Reading the interface of a minibinder against a RusA-like endonuclease

The target, a Holliday junction resolvase RusA-like endonuclease, or possibly one domain of it: MAAQDRDGWIGTGKVRAREGDGAVEIMIDGLTTQAKYYKPLVYEFMRKEWTSRPSWGDFVVEIRMEHVGDPPWIDLDNLAKALLDAIKGYLFHDDSQVARLLVERGEGERERITIRVFPRT

The starting minibinder, 94 residues long: QKKLLKKLIKEFREDALSLSKEEFVKDYLAYKRSVKEAKKEYKKSKGDKLIHKTDLDQLNNFKLYLMLFKIFLKNYPDYKKLAKKLEKEQKKQQ

Modelled complex:
Amino acid sequence: MAAQDRDGWIGTGKVRAREGDGAVEIMIDGLTTQAKYYKPLVYEFMRKEWTSRPSWGDFVVEIRMEHVGDPPWIDLDNLAKALLDAIKGYLFHDDSQVARLLVERGEGERERITIRVFPRT
Amino acid sequence: QKKLLKKLIKEFREDALSLSKEEFVKDYLAYKRSVKEAKKEYKKSKGDKLIHKTDLDQLNNFKLYLMLFKIFLKNYPDYKKLAKKLEKEQKKQQ
Repeated sequence: MAAQDRDGWIGTGKVRAREGDGAVEIMIDGLTTQAKYYKPLVYEFMRKEWTSRPSWGDFVVEIRMEHVGDPPWIDLDNLAKALLDAIKGYLFHDDSQVARLLVERGEGERERITIRVFPRT
Repeated sequence: QKKLLKKLIKEFREDALSLSKEEFVKDYLAYKRSVKEAKKEYKKSKGDKLIHKTDLDQLNNFKLYLMLFKIFLKNYPDYKKLAKKLEKEQKKQQ
């Protein structure tokens, strides 16, 4: 893992990650105009900051998009594809390891995306 | 060239030997598939410079790891034999 701040977060920009309780949490501040642009954003973070080897075994991936007011014009399946493509090779080896995928949107106080990745046991 | 590459090869070997032979070979085959998939994505993304640049970097990163796998396999014939067997089995299941 790269250097962490006091709360265990790595990263100082739009994308940050934290490890705890057997899970990896990735937080993305703000929303993009199109789902596909999450791939370069998250990939750059993973390439720069993520040092752990990918794991085998089945995983659960939970993705939550928070929006303020009206939801953005972003298809949740396109969002999931971009995010999974960006973390593949870092958190796990292959998309076939994702045994459960949850993608949801909801109204919140800020625009952000949270990704939680943890082993299915 | 030089000291950085040798360090990467040493660290890769240490990580590889911490895995079972089966885990290592499965990783190798996954990286082979990832290189193939990354090449396809890179070609598809020609129309978007930001995505295309990202896809190229991802492809090159997968290629680097695949090179490290191949260097390891040159020195571990039993791993190489298992890799050929498992790859043949995977292709039959297509």

Every structure here is a model, so each effect on binding is a prediction, not a measurement.

At one end of the site, a target helix presents Lys36, Tyr37, Lys39, Pro40, Tyr43 and Arg47 to the binder's third helix and the loop before it. The binder's second helix meets target loops carrying Trp56, Lys88, His93 and Asp94. The surface thus mixes rings to rest against with charges to pair. Each design makes one or more swaps in the current lead, the best binder so far, and is judged against it. We begin with the starting sequence in that role.

1. Does Leu19 to Val, in a binder loop, reduce binding to the target? Result: No, predicted binding holds. Leu19 only grazes the target's Arg53, while the shorter valine rests against target Trp56, as binder Phe24 now does too. Elsewhere, binder Asp57 loses its salt bridge to target Arg47. The gains and the loss may cancel, and we keep the starting design.

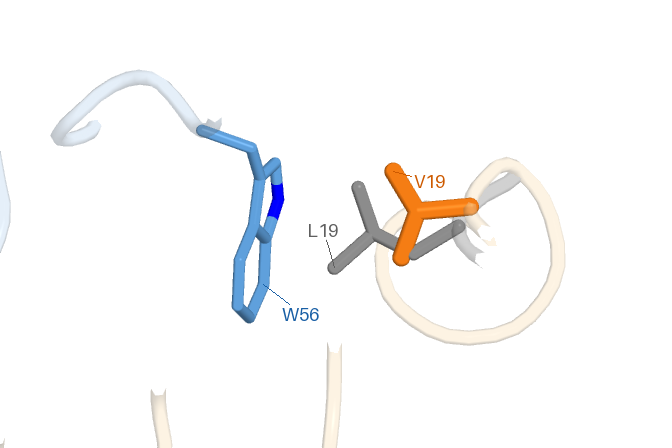
Leu19 to Val near target Trp56, with the old binder laid onto the new pose, the old side chain gray, the new one orange and the target blue. The close-ups each come from a single predicted structure, whose polar contacts are dashed; a bond that most other predictions lack is treated as absent in the text.

2. Does Gln58 to Ile, in the third helix, weaken or strengthen the binder's association with the target? Result: It strengthens the modelled association. Gln58 lies against target Tyr43 and hydrogen-bonds to the target's Lys39 and Asp85 backbone, with a backbone hydrogen bond to Tyr43 as well. Isoleucine gives up these bonds and packs against Lys39 and Tyr43, while binder Asp57 loses its salt bridge. Nonpolar packing seems to repay those losses in this setting. This design becomes the current lead.

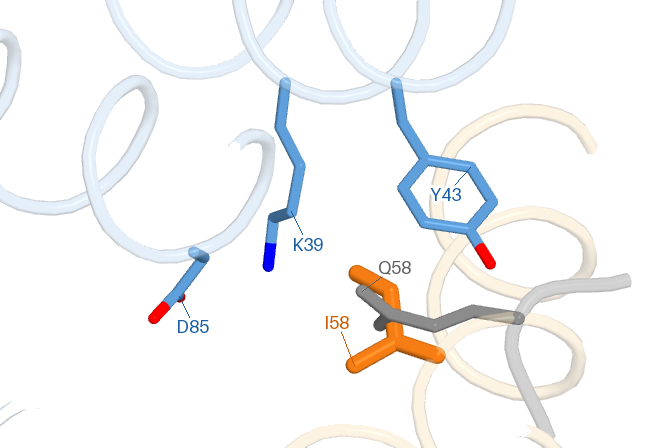
Gln58 to Ile, with target Lys39, Tyr43 and Asp85.

3. Is Leu50 to Trp, early in the third helix, worth pursuing for binding? Result: Not for binding, which is predicted to stay about the same. In the current lead, Leu50 touches target Pro40, and the larger tryptophan reaches target Tyr37 too. Covering more of this patch brings no evident benefit, so leucine stays.

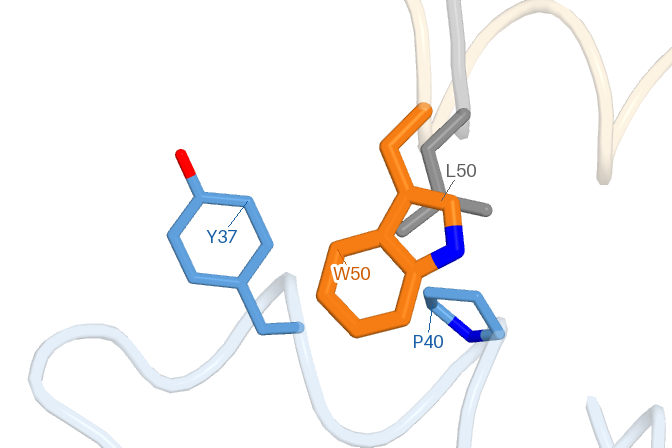
Leu50 to Trp, with target Tyr37 and Pro40.

4. Are Leu19 to Lys in the loop and Leu50 to Pro in the third helix, taken together, affinity-enhancing, affinity-reducing or affinity-neutral? Result: Strongly affinity-reducing, by prediction. Beforehand, Leu19 brushes target Trp56 and Leu50 sits on target Pro40. The variant cannot be placed reliably on the target, so we have no new contacts to read. Proline lacks a backbone amide hydrogen and may disturb the helix, but the new charge at position 19 could also contribute. Neither swap is kept.

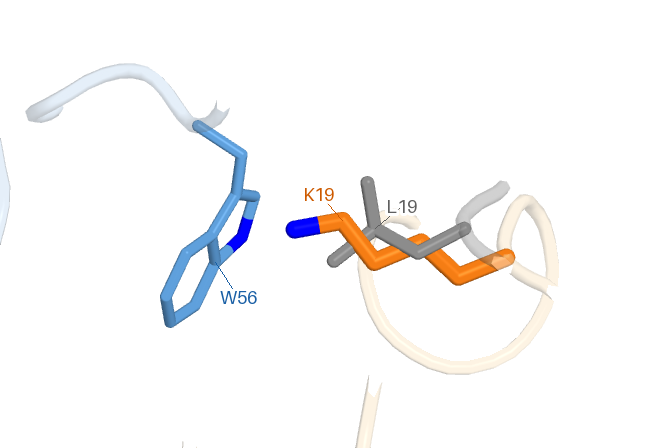
Leu19 to Lys near target Trp56, with the variant laid onto the earlier design's pose.

5. Do Phe24 to Val and Asp27 to Thr, both in the second helix, make this binder stickier? Result: Yes, it is predicted to be stickier. Position 24 has no lasting target contact before or after. Asp27 in the current lead simply leans on target Trp56, whereas threonine also hydrogen-bonds to it and touches target His93. Binder Phe12 gains contact with target Arg53. A small, neutral side chain with a hydroxyl may suit these rings, though Val24 could act through the binder's own packing, and we cannot divide the credit. Both swaps enter the current lead.

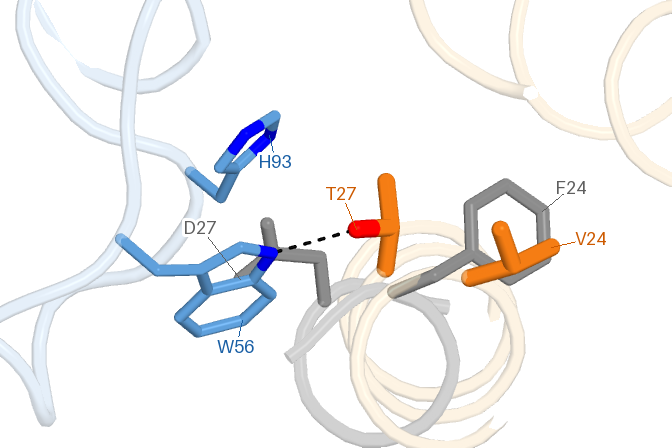
Asp27 to Thr and Phe24 to Val, with target Trp56 and His93 and the old binder laid onto the new pose.

6. Which label fits Tyr65 to Leu, in the third helix: beneficial, detrimental or neutral? Result: Neutral for computed binding. Tyr65 only skims the target's Arg53 and Gly89, and leucine makes no persistent contact. Binder Phe12 also leaves Arg53. These contacts apparently contribute little in this design, and Tyr65 stays.

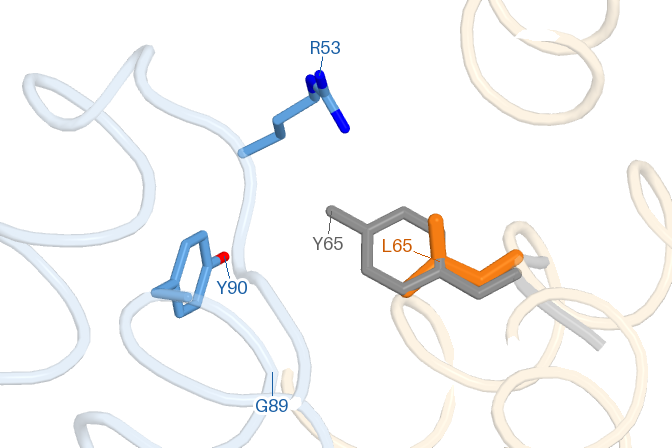
Tyr65 to Leu, with target Arg53, Gly89 and Tyr90.

7. Does Arg33 to Leu, in the second helix, reduce binding? Result: Yes, it reduces predicted binding. Arg33 forms a salt bridge with target Asp94, while the shorter, uncharged leucine finds no regular partner. Binder Phe12 also comes off target Arg53, and binder Ala30 off target Trp56. The charge pair probably helps seat this helix against the target's loops. We keep arginine.

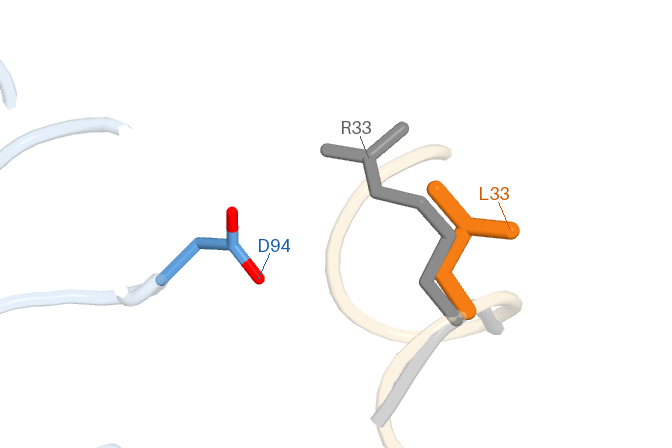
Arg33 to Leu, with target Asp94.

8. Does Leu50 to Val weaken or strengthen the association? Result: It does neither in the model. Both side chains rest on the target's Tyr37 and Pro40. Together with the tryptophan design, this suggests that the third helix accepts hydrophobic residues of quite different sizes here. The current lead is unchanged.

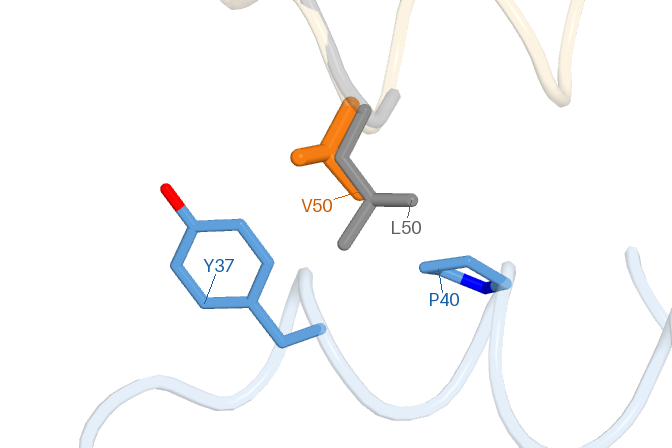
Leu50 to Val, with target Tyr37 and Pro40.

9. Is Ile58 to Gln, which returns this third-helix position to its starting residue, worth pursuing? Result: Yes, it is predicted to bind far better. Isoleucine packs against the target's Lys39 and Tyr43. Glutamine keeps the Tyr43 contact and hydrogen-bonds to Lys39 and the backbone of target Asp85. The binder's first helix also engages differently: its Leu4 meets target Arg47 and Lys48, and its Lys7 bonds to the backbone of target Met46. Meanwhile, binder Phe12, Glu41 and Phe62 lose their respective contacts with target Arg53, Lys39 and Gly89. Why does the preference seen in design 2 reverse? Only positions 24 and 27 have changed since, so they presumably allow a fit in which glutamine's bonds count for more. This design is now the current lead.

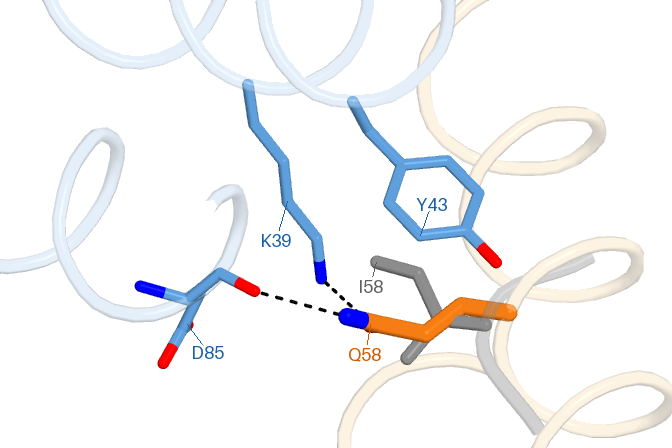
Ile58 to Gln, with target Lys39, Tyr43 and Asp85.

10. How would you categorise Glu23 to Lys in the second helix plus Asp48 to Ala in the following loop: affinity-enhancing, affinity-reducing or affinity-neutral? Result: Affinity-reducing in the model, by a wide margin. Position 23 touches and hydrogen-bonds to target Trp56 with either residue. Alanine, however, loses all that Asp48 supplies: a salt bridge to target Lys36, and a hydrogen bond and packing with target Tyr37. The binder shifts, gaining contacts at target Trp56 and His93 but losing those its Leu4 and Lys7 gained in design 9. Removing Asp48 is a plausible cause, though the swaps are not tested separately. Both are dropped.

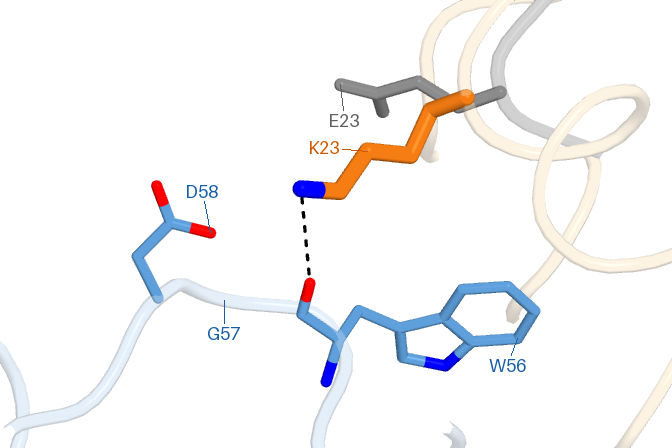
Glu23 to Lys, with target Trp56, Gly57 and Asp58 and the old binder laid onto the new pose.

11. Does Tyr31 to Asn, in the second helix, make the binder stickier? Result: No, it is expected to be far less sticky. Tyr31 hydrogen-bonds to the target's Arg53 and His93 and lies against its Gly89. Asparagine is polar too, but seems too short to reach, and holds none of them. The binder moves, bringing its Phe12 and Leu19 onto target Trp56 and its Glu23 to the backbone of target Gly57, while the Leu4 and Lys7 contacts from design 9 disappear. Tyrosine stays.

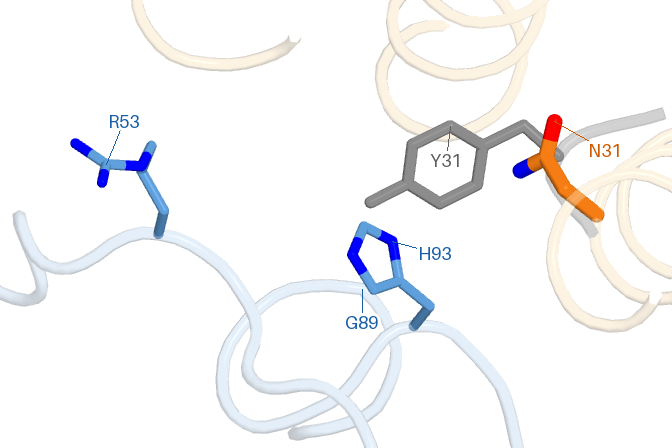
Tyr31 to Asn, with target Arg53, Gly89 and His93.

12. Is Glu41 to Thr, further along the second helix, beneficial, detrimental or neutral? Result: Detrimental to predicted binding. Glu41 pairs with target Lys81, although it also sits near the like-charged target Asp85. Threonine merely brushes target Lys39. Binder Tyr65 gains packing with target Arg53, but the same Leu4 and Lys7 contacts are lost. The salt bridge appears to be worth more than relief from the nearby repulsion, and we keep glutamate.

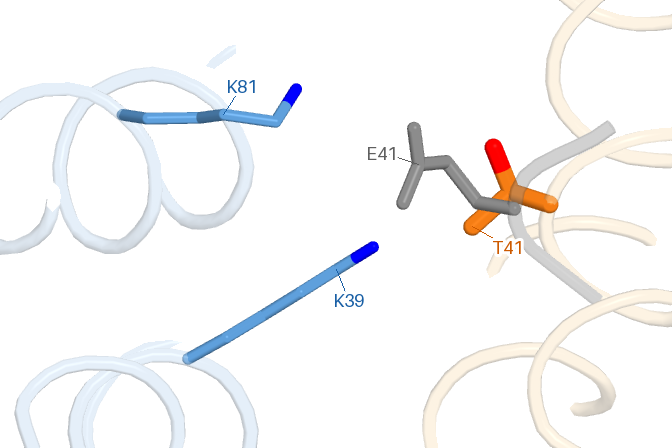
Glu41 to Thr, with target Lys39 and Lys81.

13. Do Lys7 to Leu in the first helix and Arg33 to Lys in the second reduce binding? Result: Yes, computed binding falls. Lys7 lies along the target's Arg47 and Lys48 and hydrogen-bonds to the target backbone at Met46, Arg47 and Trp50. A leucine side chain cannot donate such bonds and makes no stable contact. Binder Leu4 also lets go, and binder Glu11 stops packing against target Arg53. Because Lys33 preserves the salt bridge to target Asp94, position 7 is the likelier cause, though it is not isolated. Neither swap carries forward.

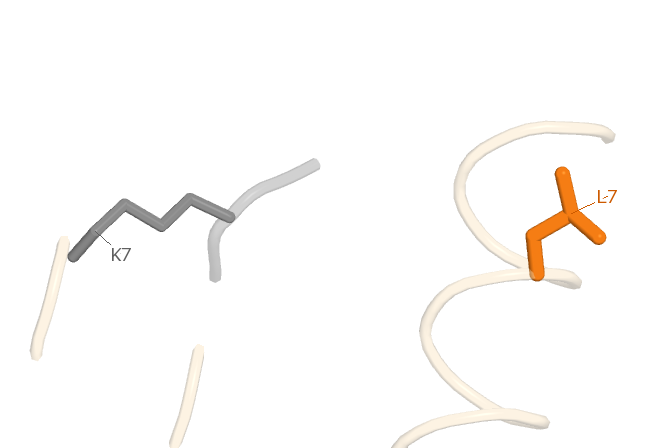
Lys7 to Leu, with the old binder laid onto the new pose and no target residue near enough to draw.

14. Does Tyr31 to Thr weaken or strengthen the association? Result: It greatly weakens the predicted association. Threonine retains none of tyrosine's contacts with the target's Arg53, Gly89 and His93. The binder shifts much as it does with asparagine, gaining contacts at target Trp56 and Gly57 and shedding those at target Met46, Arg47 and Lys48. A hydroxyl alone seems insufficient without the ring that carries it out to the target. The current lead stands.

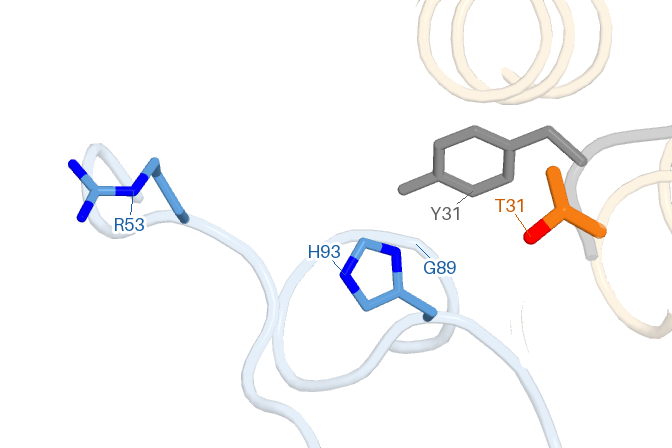
Tyr31 to Thr, with target Arg53, Gly89 and His93.

15. Is Lys7 to Leu worth pursuing alongside Leu56 to Lys, in the binder's third helix? Result: No, the pair is predicted to bind worse. Binder position 56 has no consistent target contact with either residue. Leu7 again forfeits lysine's bonds to the target backbone, and the packing by binder Leu4 and Glu11 goes too. The repeated pattern points toward Lys7, although an indirect effect of the other swap remains possible. We keep neither.

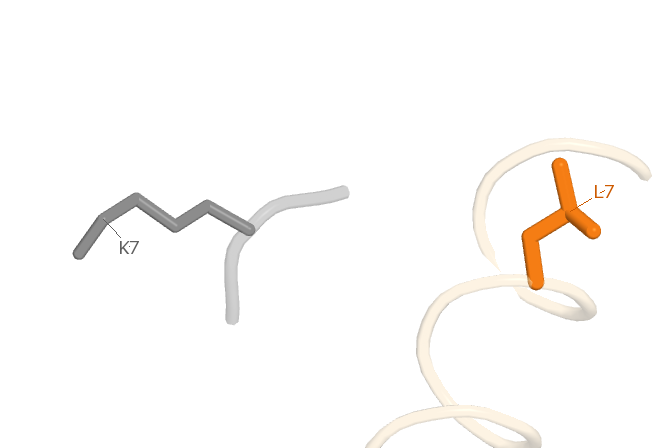
Lys7 to Leu, with the old binder overlaid on the new pose and no target residue within drawing range.

16. Are Tyr31 to Thr and Glu37 to His, together in the second helix, affinity-enhancing, affinity-reducing or affinity-neutral? Result: Sharply affinity-reducing, as modelled. Position 31 again loses its partners. Glu37 forms a salt bridge with target Lys88, despite lying near target Asp95, whereas histidine hardly reaches that lysine. The binder shifts, setting its Phe12, Asp15 and Leu19 against target Trp56 and losing the Leu4 and Lys7 contacts from design 9. Tyr31 to Thr alone already brings a large predicted loss, so we cannot tell what histidine costs. Both swaps are set aside.

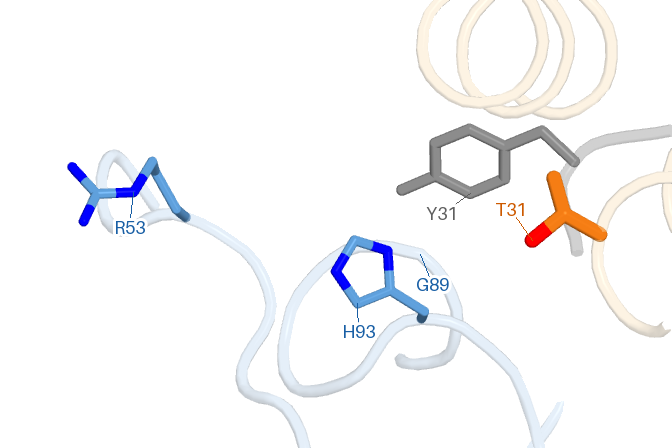
Tyr31 to Thr, shown beside target Arg53, Gly89 and His93.

The best overall is design 9: QKKLLKKLIKEFREDALSLSKEEVVKTYLAYKRSVKEAKKEYKKSKGDKLIHKTDLDQLNNFKLYLMLFKIFLKNYPDYKKLAKKLEKEQKKQQ

It differs from the start only by Phe24 to Val and Asp27 to Thr, yet it is predicted to bind far better, and its interface is modelled with confidence.

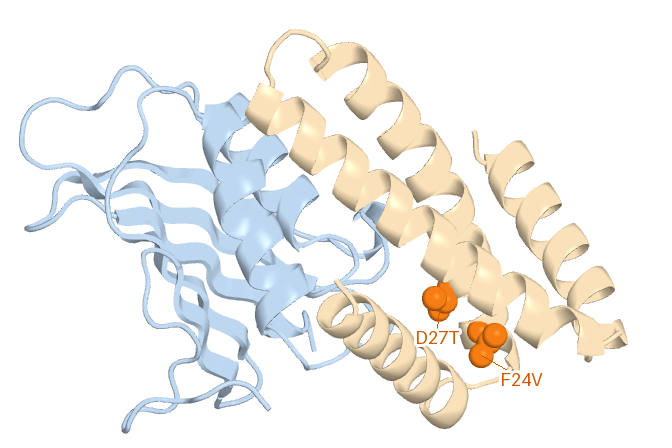
The whole final complex, with the target pale blue, the binder pale orange and the side chains that differ from the start as orange spheres.

So what does this target want from a binder? The predictions most clearly favor tyrosine at binder position 31, long enough to bond to target Arg53 and His93. Nearby, they favor the binder pair Val24 and Thr27, with threonine meeting target Trp56 and His93. With that pair present, they prefer glutamine to isoleucine at binder position 58, bridging target Lys39 and the Asp85 backbone. Without it, the order reverses.

Around this core, the predictions favor matched charges: a positive residue at binder position 33 for target Asp94, and an acid at 41 for target Lys81. Paired swaps give less certain support to binder Asp48, facing target Lys36 and Tyr37, and to binder Lys7, donating hydrogen bonds to the target backbone. Binder position 50 accepts leucine, valine or tryptophan about equally. The models argue for avoiding short side chains at 31, uncharged replacements for these charged residues and, more tentatively, proline at 50. They also warn against gaining contact with target Trp56 at the expense of the first helix's hold on target Met46, Arg47 and Lys48.